The target is a bacterial protein containing a DUF493 domain, and the sequence shown may be just one domain of it. The binder is a nanobody (VHH).

Target sequence: MEETENKLHLEYPCAWIYKIIGTDEDEMRMAIDEIIQDRNCLVTFSRSSRNNSYRCLNVEVIVESESHRQTLYELLKAHRAIKIIL

Starting nanobody: DVQLVESGGGLVHPGGSLRLSCAASGRTDGIVLMGWFRQAPGKDREFVAAILWKSGRPYYADSVQGRFTISRDNDKNSVYLQMNSLKPEDTAVYYCAAFLRRISGGRYVFIDYWGRGTQVTVSS

A model of the two together, with the target as the first chain:
């Protein structure tokens, strides 16, 4: 088991916000439903690009552990509807 | 408690193939997803692939997309990773992970279990 010193230390459970960017809000919302699978997840529109080519959504989730937080990040990152995750 | 046992690792030449297996046993009710992570010496553990248990939809890291295929066998409580076109940068210890939602103390909790890992070495 690798021992690491992380700069970020969170006390779980805690609220976490994923900022995701894509081109199709409906597909992005479907991705969130599939991956997060939490009806208490709050999704809010953040902004669109200057020419409305992109949508930015905030996805607020109660994460239970570092592994939970990191896994959700990776699944969102890998979904075809999500072009960028911040 | 869930136990995960990986198998199928080994030494292979570049361009070769390996198939990893992971069998879950114990209290496996409530699995949300299973997947594979890997860790090369001196590097952070990184995501490789995952499969959502309910839908069966797979997800892959960019670095393995098109070369690796994750699948599951419901009868055997198992998940598999078919690794094709292996490259030296795929060398790592591969860990199986299972993520479950359970009720504990009157609330849902998200619990993760990890296997011991299996070594994959891609070398000339």
């Amino acid at each position: 088991m690798e021992e690491t010193e992380n700069k970020l230390h969170l006390e779980y459970p805690c609220a976490w916000i994923y900022k995701i960017i894509g081109t199709d809000e409906d597909e992005m919302r479907m991705a969130i439903d599939e991956i997060i699978q939490d009806r208490n997840c709050l999704v809010t529109f953040s902004r669109s690009s200057r020419n409305n080519s992109y949508r930015c959504l905030n996805v607020e989730v109660i994460v239970e552990s570092e592994s939970h937080r990191q896994t959700l990040y990776e699944l969102l990152k890998a979904h075809r509807a999500i072009k960028i995750i911040l | 408690d869930v136990q995960l046992v990986e198998s199928g690792g080994g030494l292979v030449h570049p361009g070769g193939s390996l198939r990893l297996s992971c069998a879950a046993s114990g209290r496996t009710d409530g699995i949300v997803l299973m997947g594979w992570f890997r860790q090369a010496p001196g590097k952070d553990r990184e995501f490789v692939a995952a499969i959502l248990w309910k839908s069966g939809r797979p997800y892959y890291a960019d670095s393995v997309q098109g070369r690796f295929t994750i699948s599951r066998d419901n009868d055997k409580n198992s998940v598999y990773l078919q690794m094709n076109s292996l490259k030296p940068e795929d060398t790592a210890v591969y860990y199986c992970a299972a993520f479950l939602r359970r009720i504990s103390g009157g609330r849902y909790v998200f619990i993760d279990y990890w296997g011991r890992g299996t070594q994959v070495t891609v070398s000339s």

The site is largely helical, taking in target E34 to Q37 and a stretch from E64 to H79. At the start, the nanobody's CDR2 lies by target E34, framework F47 rests on target E74 and L75, and CDR3 reaches target Q37, E64, S67, H68 and T71. Numbering runs sequentially along each chain, without an antibody scheme.

All structures are computed, and each effect comes from comparing predicted interfaces, with nothing measured. Each step is judged against the parent sequence, meaning the best design so far.

## Step 1: R107K

R107K in CDR3 sharply decreases predicted affinity. The arginine forms a salt bridge with target E64, whereas the lysine variant cannot be placed reliably on the target. Lysine keeps the charge, so arginine's reach or broader hydrogen-bonding head may matter in this parent.

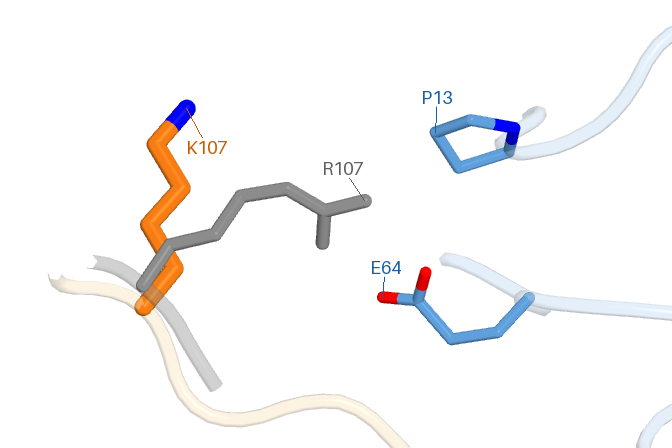
R107K overlaid on the parent's pose near target P13 and E64, with the old side chain gray, the new one orange and target residues blue. These views use one predicted model apiece and draw its polar contacts as dashes; a bond that most other predictions lack is treated as absent in the text.

## Step 2: R107L

With R107L, predicted affinity again decreases steeply. Leucine has no charge to offer target E64, and the complex has no dependable arrangement. Neither replacement stands in for arginine, which stays.

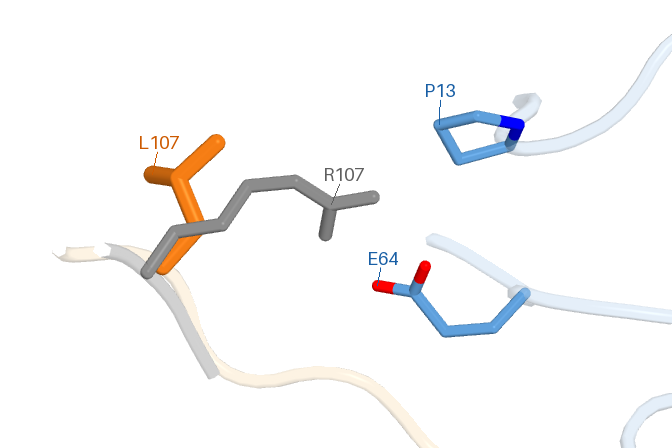
R107L overlaid on the parent's pose, beside target P13 and E64.

## Step 3: L33F and Y59H

Pairing L33F in CDR1 with Y59H in CDR2 brings a large decrease in predicted affinity. In the parent, L33 touches target T71, while Y59 hydrogen-bonds to target E34 and lies against I35, L75, A78 and H79. The variant's placement is uncertain, and either the bulkier phenylalanine or the shorter histidine could be responsible.

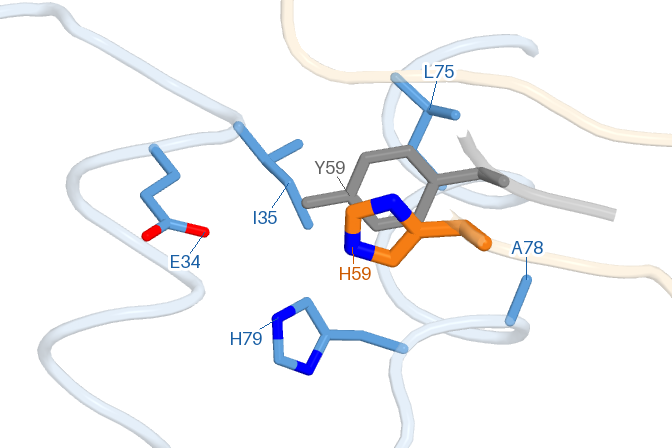
Y59H among target E34, I35, L75, A78 and H79.

## Step 4: F99L

Predicted affinity decreases greatly with F99L in CDR3. The phenylalanine sits against target S67 and T71, and with leucine no reliable complex emerges. Both are hydrophobic, which suggests that the ring's size or flat face suits this helix.

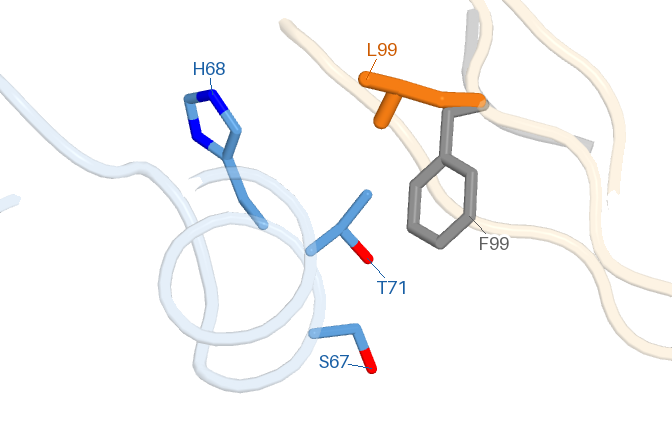
F99L overlaid on the parent's pose, with target S67, H68 and T71.

## Step 5: V109P and D112E

V109P and D112E, both in CDR3, give a large increase in predicted affinity. Position 109 has no lasting target contact before or after. D112 touches and hydrogen-bonds to target S67, while the longer E112 bonds to target S65.

Elsewhere, binder S55 gains a hydrogen bond to target E34, binder R101 meets target D38, and binder W114 meets target S67. Binder R107 loses its salt bridge, so that bond is dispensable here. Proline may stiffen the loop and glutamate may reach a better partner, but their shares cannot be separated. Both enter the parent sequence.

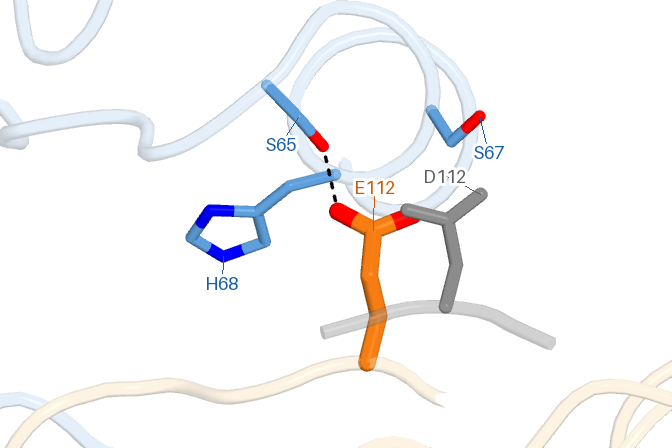
D112E beside target S65, S67 and H68.

## Step 6: A50L and F99L

Combining A50L in CDR2 with F99L decreases predicted affinity by a wide margin. A50 only grazes target L75, and F99 now covers target S67, H68 and T71. The variant has no trustworthy pose. Since F99L was damaging alone, this says little about leucine at 50.

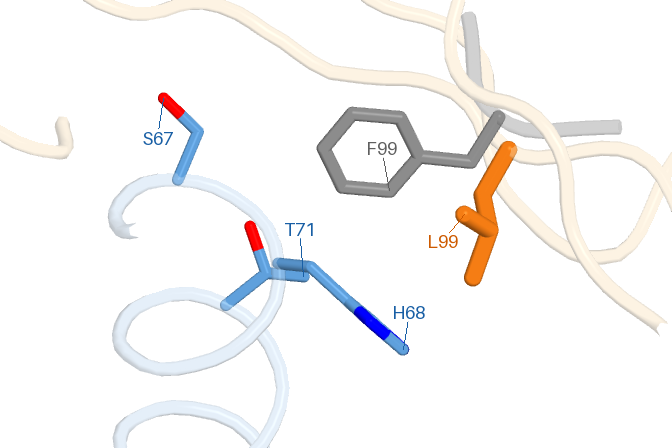
F99L with target S67, H68 and T71.

## Step 7: Y59W and F99W

Y59W with F99W strongly decreases predicted affinity. Of the tyrosine's partners, W59 keeps only target L75, and the hydrogen bond to target E34 goes. W99 lies against target E64 and H68, leaving S67 and T71.

The nanobody shifts, bringing its Y108 onto target P13 and I62 and its F37 onto target S67, while its F47 leaves target L75. The larger rings may not fit the earlier arrangement, and the parent is kept.

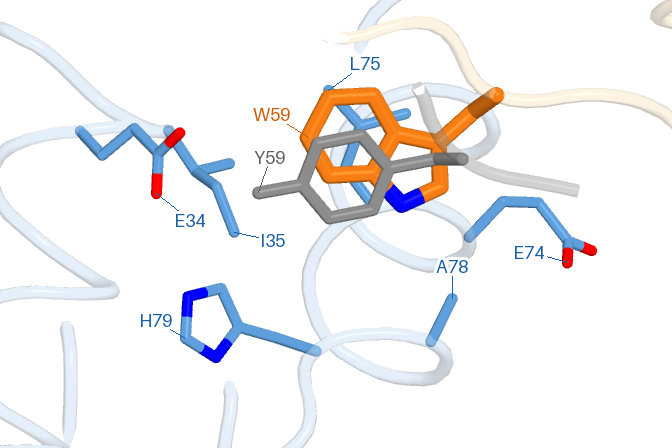
Y59W with target E34, I35, E74, L75, A78 and H79.

## Step 8: D29F and F110L

Predicted affinity increases with D29F in CDR1 and F110L in CDR3. Neither residue at 29 contacts the target consistently. F110 touches target E64 and H68, whereas L110 keeps only H68, and binder R101 leaves target D38. These lost contacts do not explain the gain. Both substitutions are carried forward.

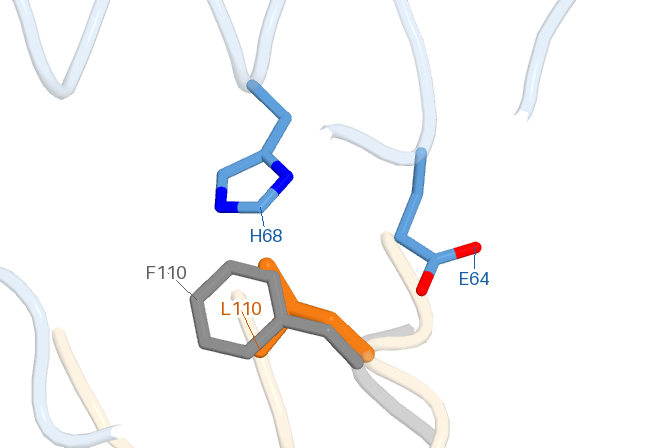
F110L next to target E64 and H68.

## Step 9: A50E and F99L

A50E together with F99L causes a steep decrease in predicted affinity. In the parent, A50 brushes target L75 and F99 rests on target S67 and H68, but the variant's position is unresolved. A carboxylate could be unwelcome beside a leucine, though F99L may account for the whole loss.

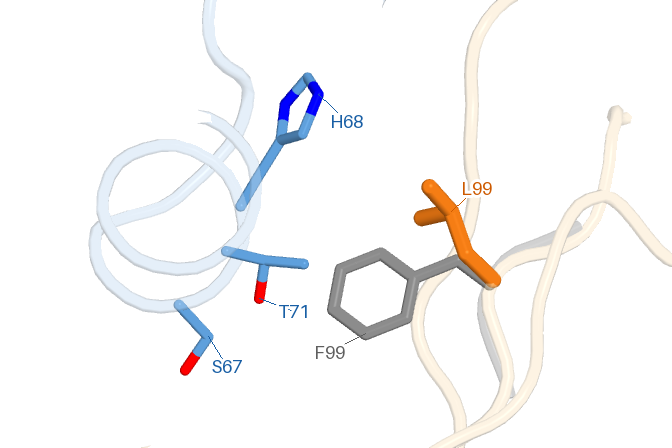
F99L overlaid on the parent's pose, near target S67, H68 and T71.

## Step 10: S55L and P109T

For S55L in CDR2 with P109T in CDR3, predicted affinity decreases sharply. L55 touches target E34 but cannot make serine's side-chain hydrogen bond to it. Position 109 skims target E64 with either residue. The missing bond, a looser loop or both could explain the drop.

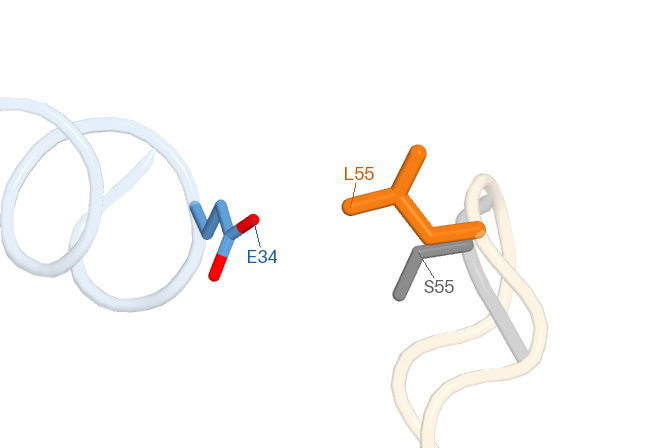
S55L beside target E34.

## Step 11: L52Q and R57Q

Two CDR2 substitutions, L52Q and R57Q, decrease predicted affinity. Q52 keeps leucine's contact with target E34 and adds hydrogen bonds to that residue's backbone and to target Q37. Q57 still touches target E34, but arginine's salt bridge is gone.

Binder S55 also loses its bond to E34, and binder F99 leaves target S67 and H68, although binder L33 reaches target L75. The new polar contacts apparently fail to repay these losses, and the parent stands.

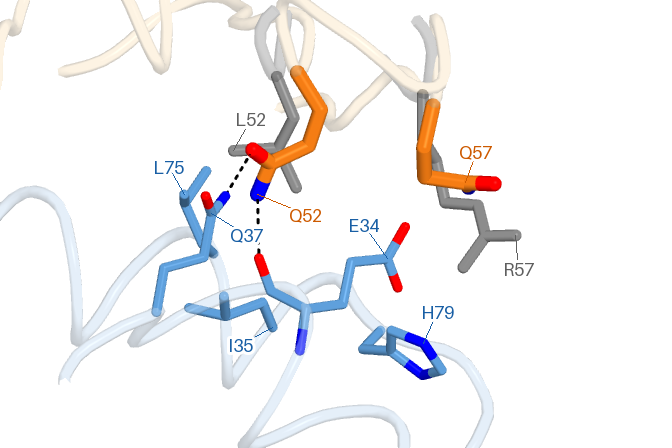
L52Q and R57Q with target E34, I35, Q37, L75 and H79.

## Step 12: V32A and L52I

V32A in CDR1 with L52I in CDR2 increases predicted affinity. V32 makes only glancing contact with target Q37, whereas A32 hydrogen-bonds to it through the binder backbone, perhaps because a smaller side chain allows a closer approach. I52 lies on target E34 as leucine did, and binder F37 gains contact with target T71. The pair joins the parent sequence, with the credit undivided.

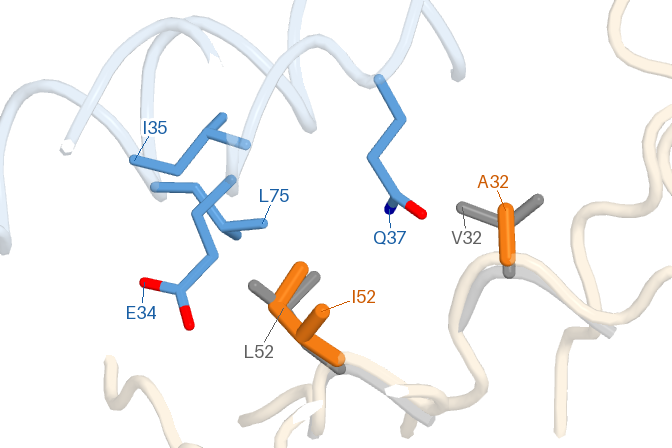
L52I and V32A with target E34, I35, Q37 and L75.

## Step 13: Y59G

With Y59G, predicted affinity increases. The tyrosine's hydrogen bond to target E34 and its broad packing disappear, leaving glycine in faint contact with target E74, L75 and A78.

The surrounding contacts rearrange. Binder L33 gains target L75, binder F37 moves from target T71 to S67, and binder F47 gains target Q70 while losing L75. Binder R45 loses a hydrogen bond to target S67. Removing the ring may let the nanobody settle better against the helix, a reading compatible with the losses in the histidine and tryptophan variants, though those carried second substitutions. G59 is carried forward.

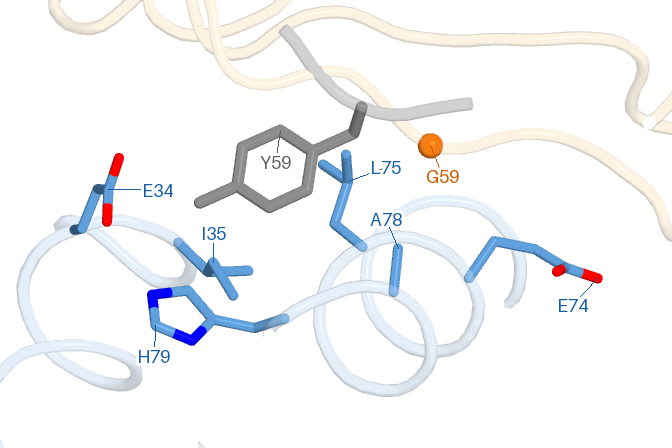
Y59G among target E34, I35, E74, L75, A78 and H79.

## Step 14: L33I and S55N

L33I with S55N leaves predicted affinity essentially unchanged. I33 keeps leucine's contact with target L75 and adds T71. N55 preserves the hydrogen bond to target E34, with less packing than serine. Each retains its predecessor's basic chemistry, and neither is adopted.

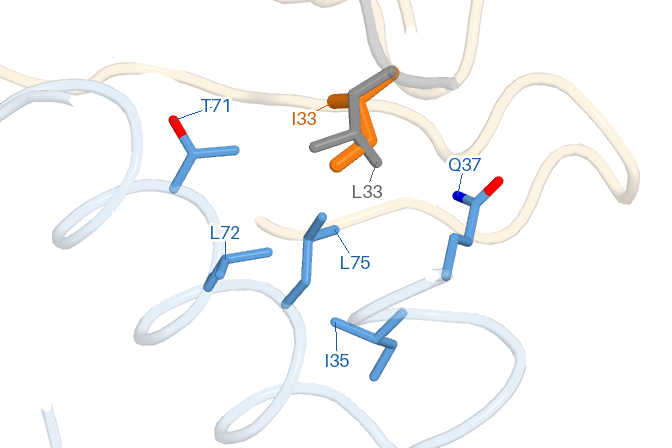
L33I with target I35, Q37, T71, L72 and L75.

## Step 15: E112Q

E112Q decreases predicted affinity. Glutamine still hydrogen-bonds to target S65, so the charge may matter, perhaps by strengthening that bond. Farther away, binder S55 and R57 pack less against target E34. Binder R101 loses its bond to the backbone of target I36 and gains one to target Q37, and binder F99 gains target T71. Glutamate stays.

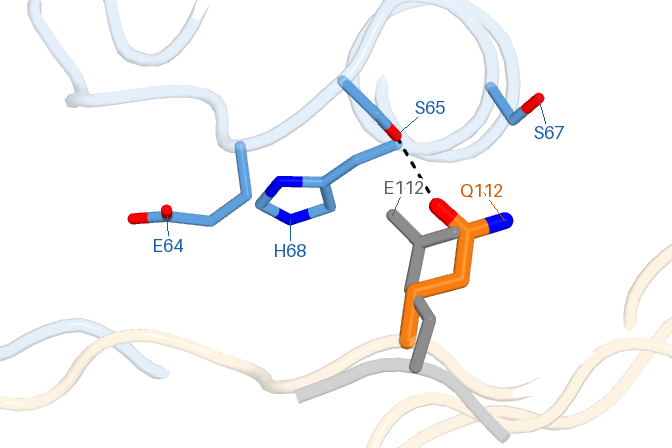
E112Q near target E64, S65, S67 and H68.

## Step 16: S55N

Predicted affinity holds about level with S55N alone. Asparagine keeps the hydrogen bond to target E34, although packing against it falls away at binder positions 55 and 57. Set beside the leucine variant, this suggests that hydrogen bonding matters more here than packing. The parent retains serine.

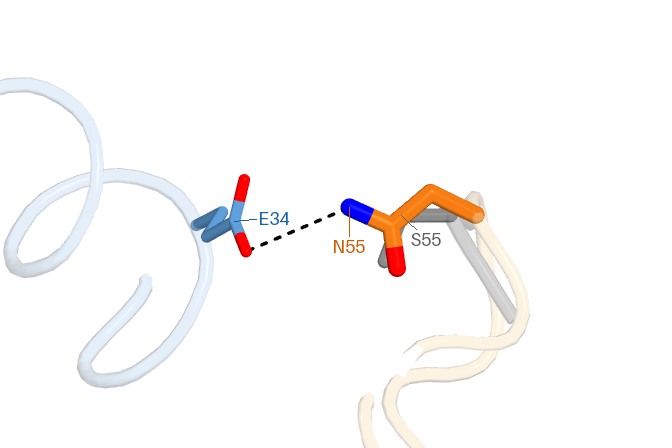
S55N beside target E34.

## Step 17: F99L and R101V

F99L with R101V, both in CDR3, decreases predicted affinity. L99 keeps target H68 but loses S67. R101 hydrogen-bonds to the backbone of target I36 and Q37, while the short, nonpolar valine makes no persistent contact. Binder L110 also leaves target H68. CDR3 appears to loosen on both parts of the site, and neither substitution is kept.

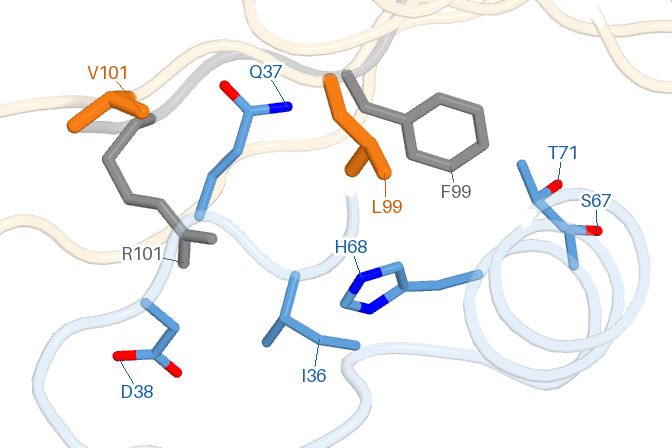
F99L and R101V with target I36, Q37, D38, S67, H68 and T71.

## The final design

The best design is the one from step 13, carrying D29F, V32A, L52I, Y59G, V109P, F110L and D112E. Its interface is modelled with confidence, and its predicted affinity is far above that of the start.

Final nanobody: DVQLVESGGGLVHPGGSLRLSCAASGRTFGIALMGWFRQAPGKDREFVAAIIWKSGRPGYADSVQGRFTISRDNDKNSVYLQMNSLKPEDTAVYYCAAFLRRISGGRYPLIEYWGRGTQVTVSS

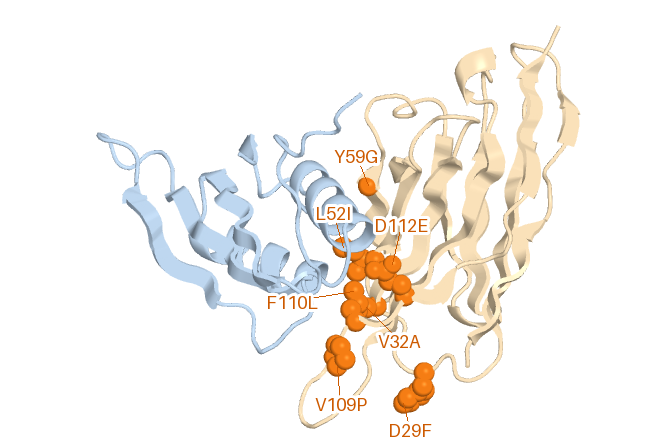
The final complex, with the target pale blue, the binder pale orange and side chains that differ from the start as orange spheres.

## What this target wants

Around target E34, the predictions favor a hydrogen-bonding serine or asparagine at binder 55, arginine at 57 for a salt bridge, and an aliphatic residue such as isoleucine at 52. Target I36 and Q37 offer backbone partners for binder R101, and Q37 also bonds to the backbone of a small binder residue at 32.

Along the helix from target S67 to A78, the favored binder surface is mostly hydrophobic. Binder L33, A50 and I52 meet target L75, binder F47 covers target Q70, T71 and E74, and binder F37, F99, L110 and W114 gather around target S67 and H68. At the edges, binder E112 bonds to target S65 and binder D62 forms a salt bridge with target K77. Glycine is preferred to tyrosine at binder 59, despite making fewer contacts.

The predictions argue most directly against leucine at binder 99, neutralizing E112 and, in the starting design, replacing R107. With less certainty, because the substitutions came in pairs, they also disfavor tryptophans at 59 and 99 and the loss of hydrogen-bonding or charged groups at 55, 57 and 101.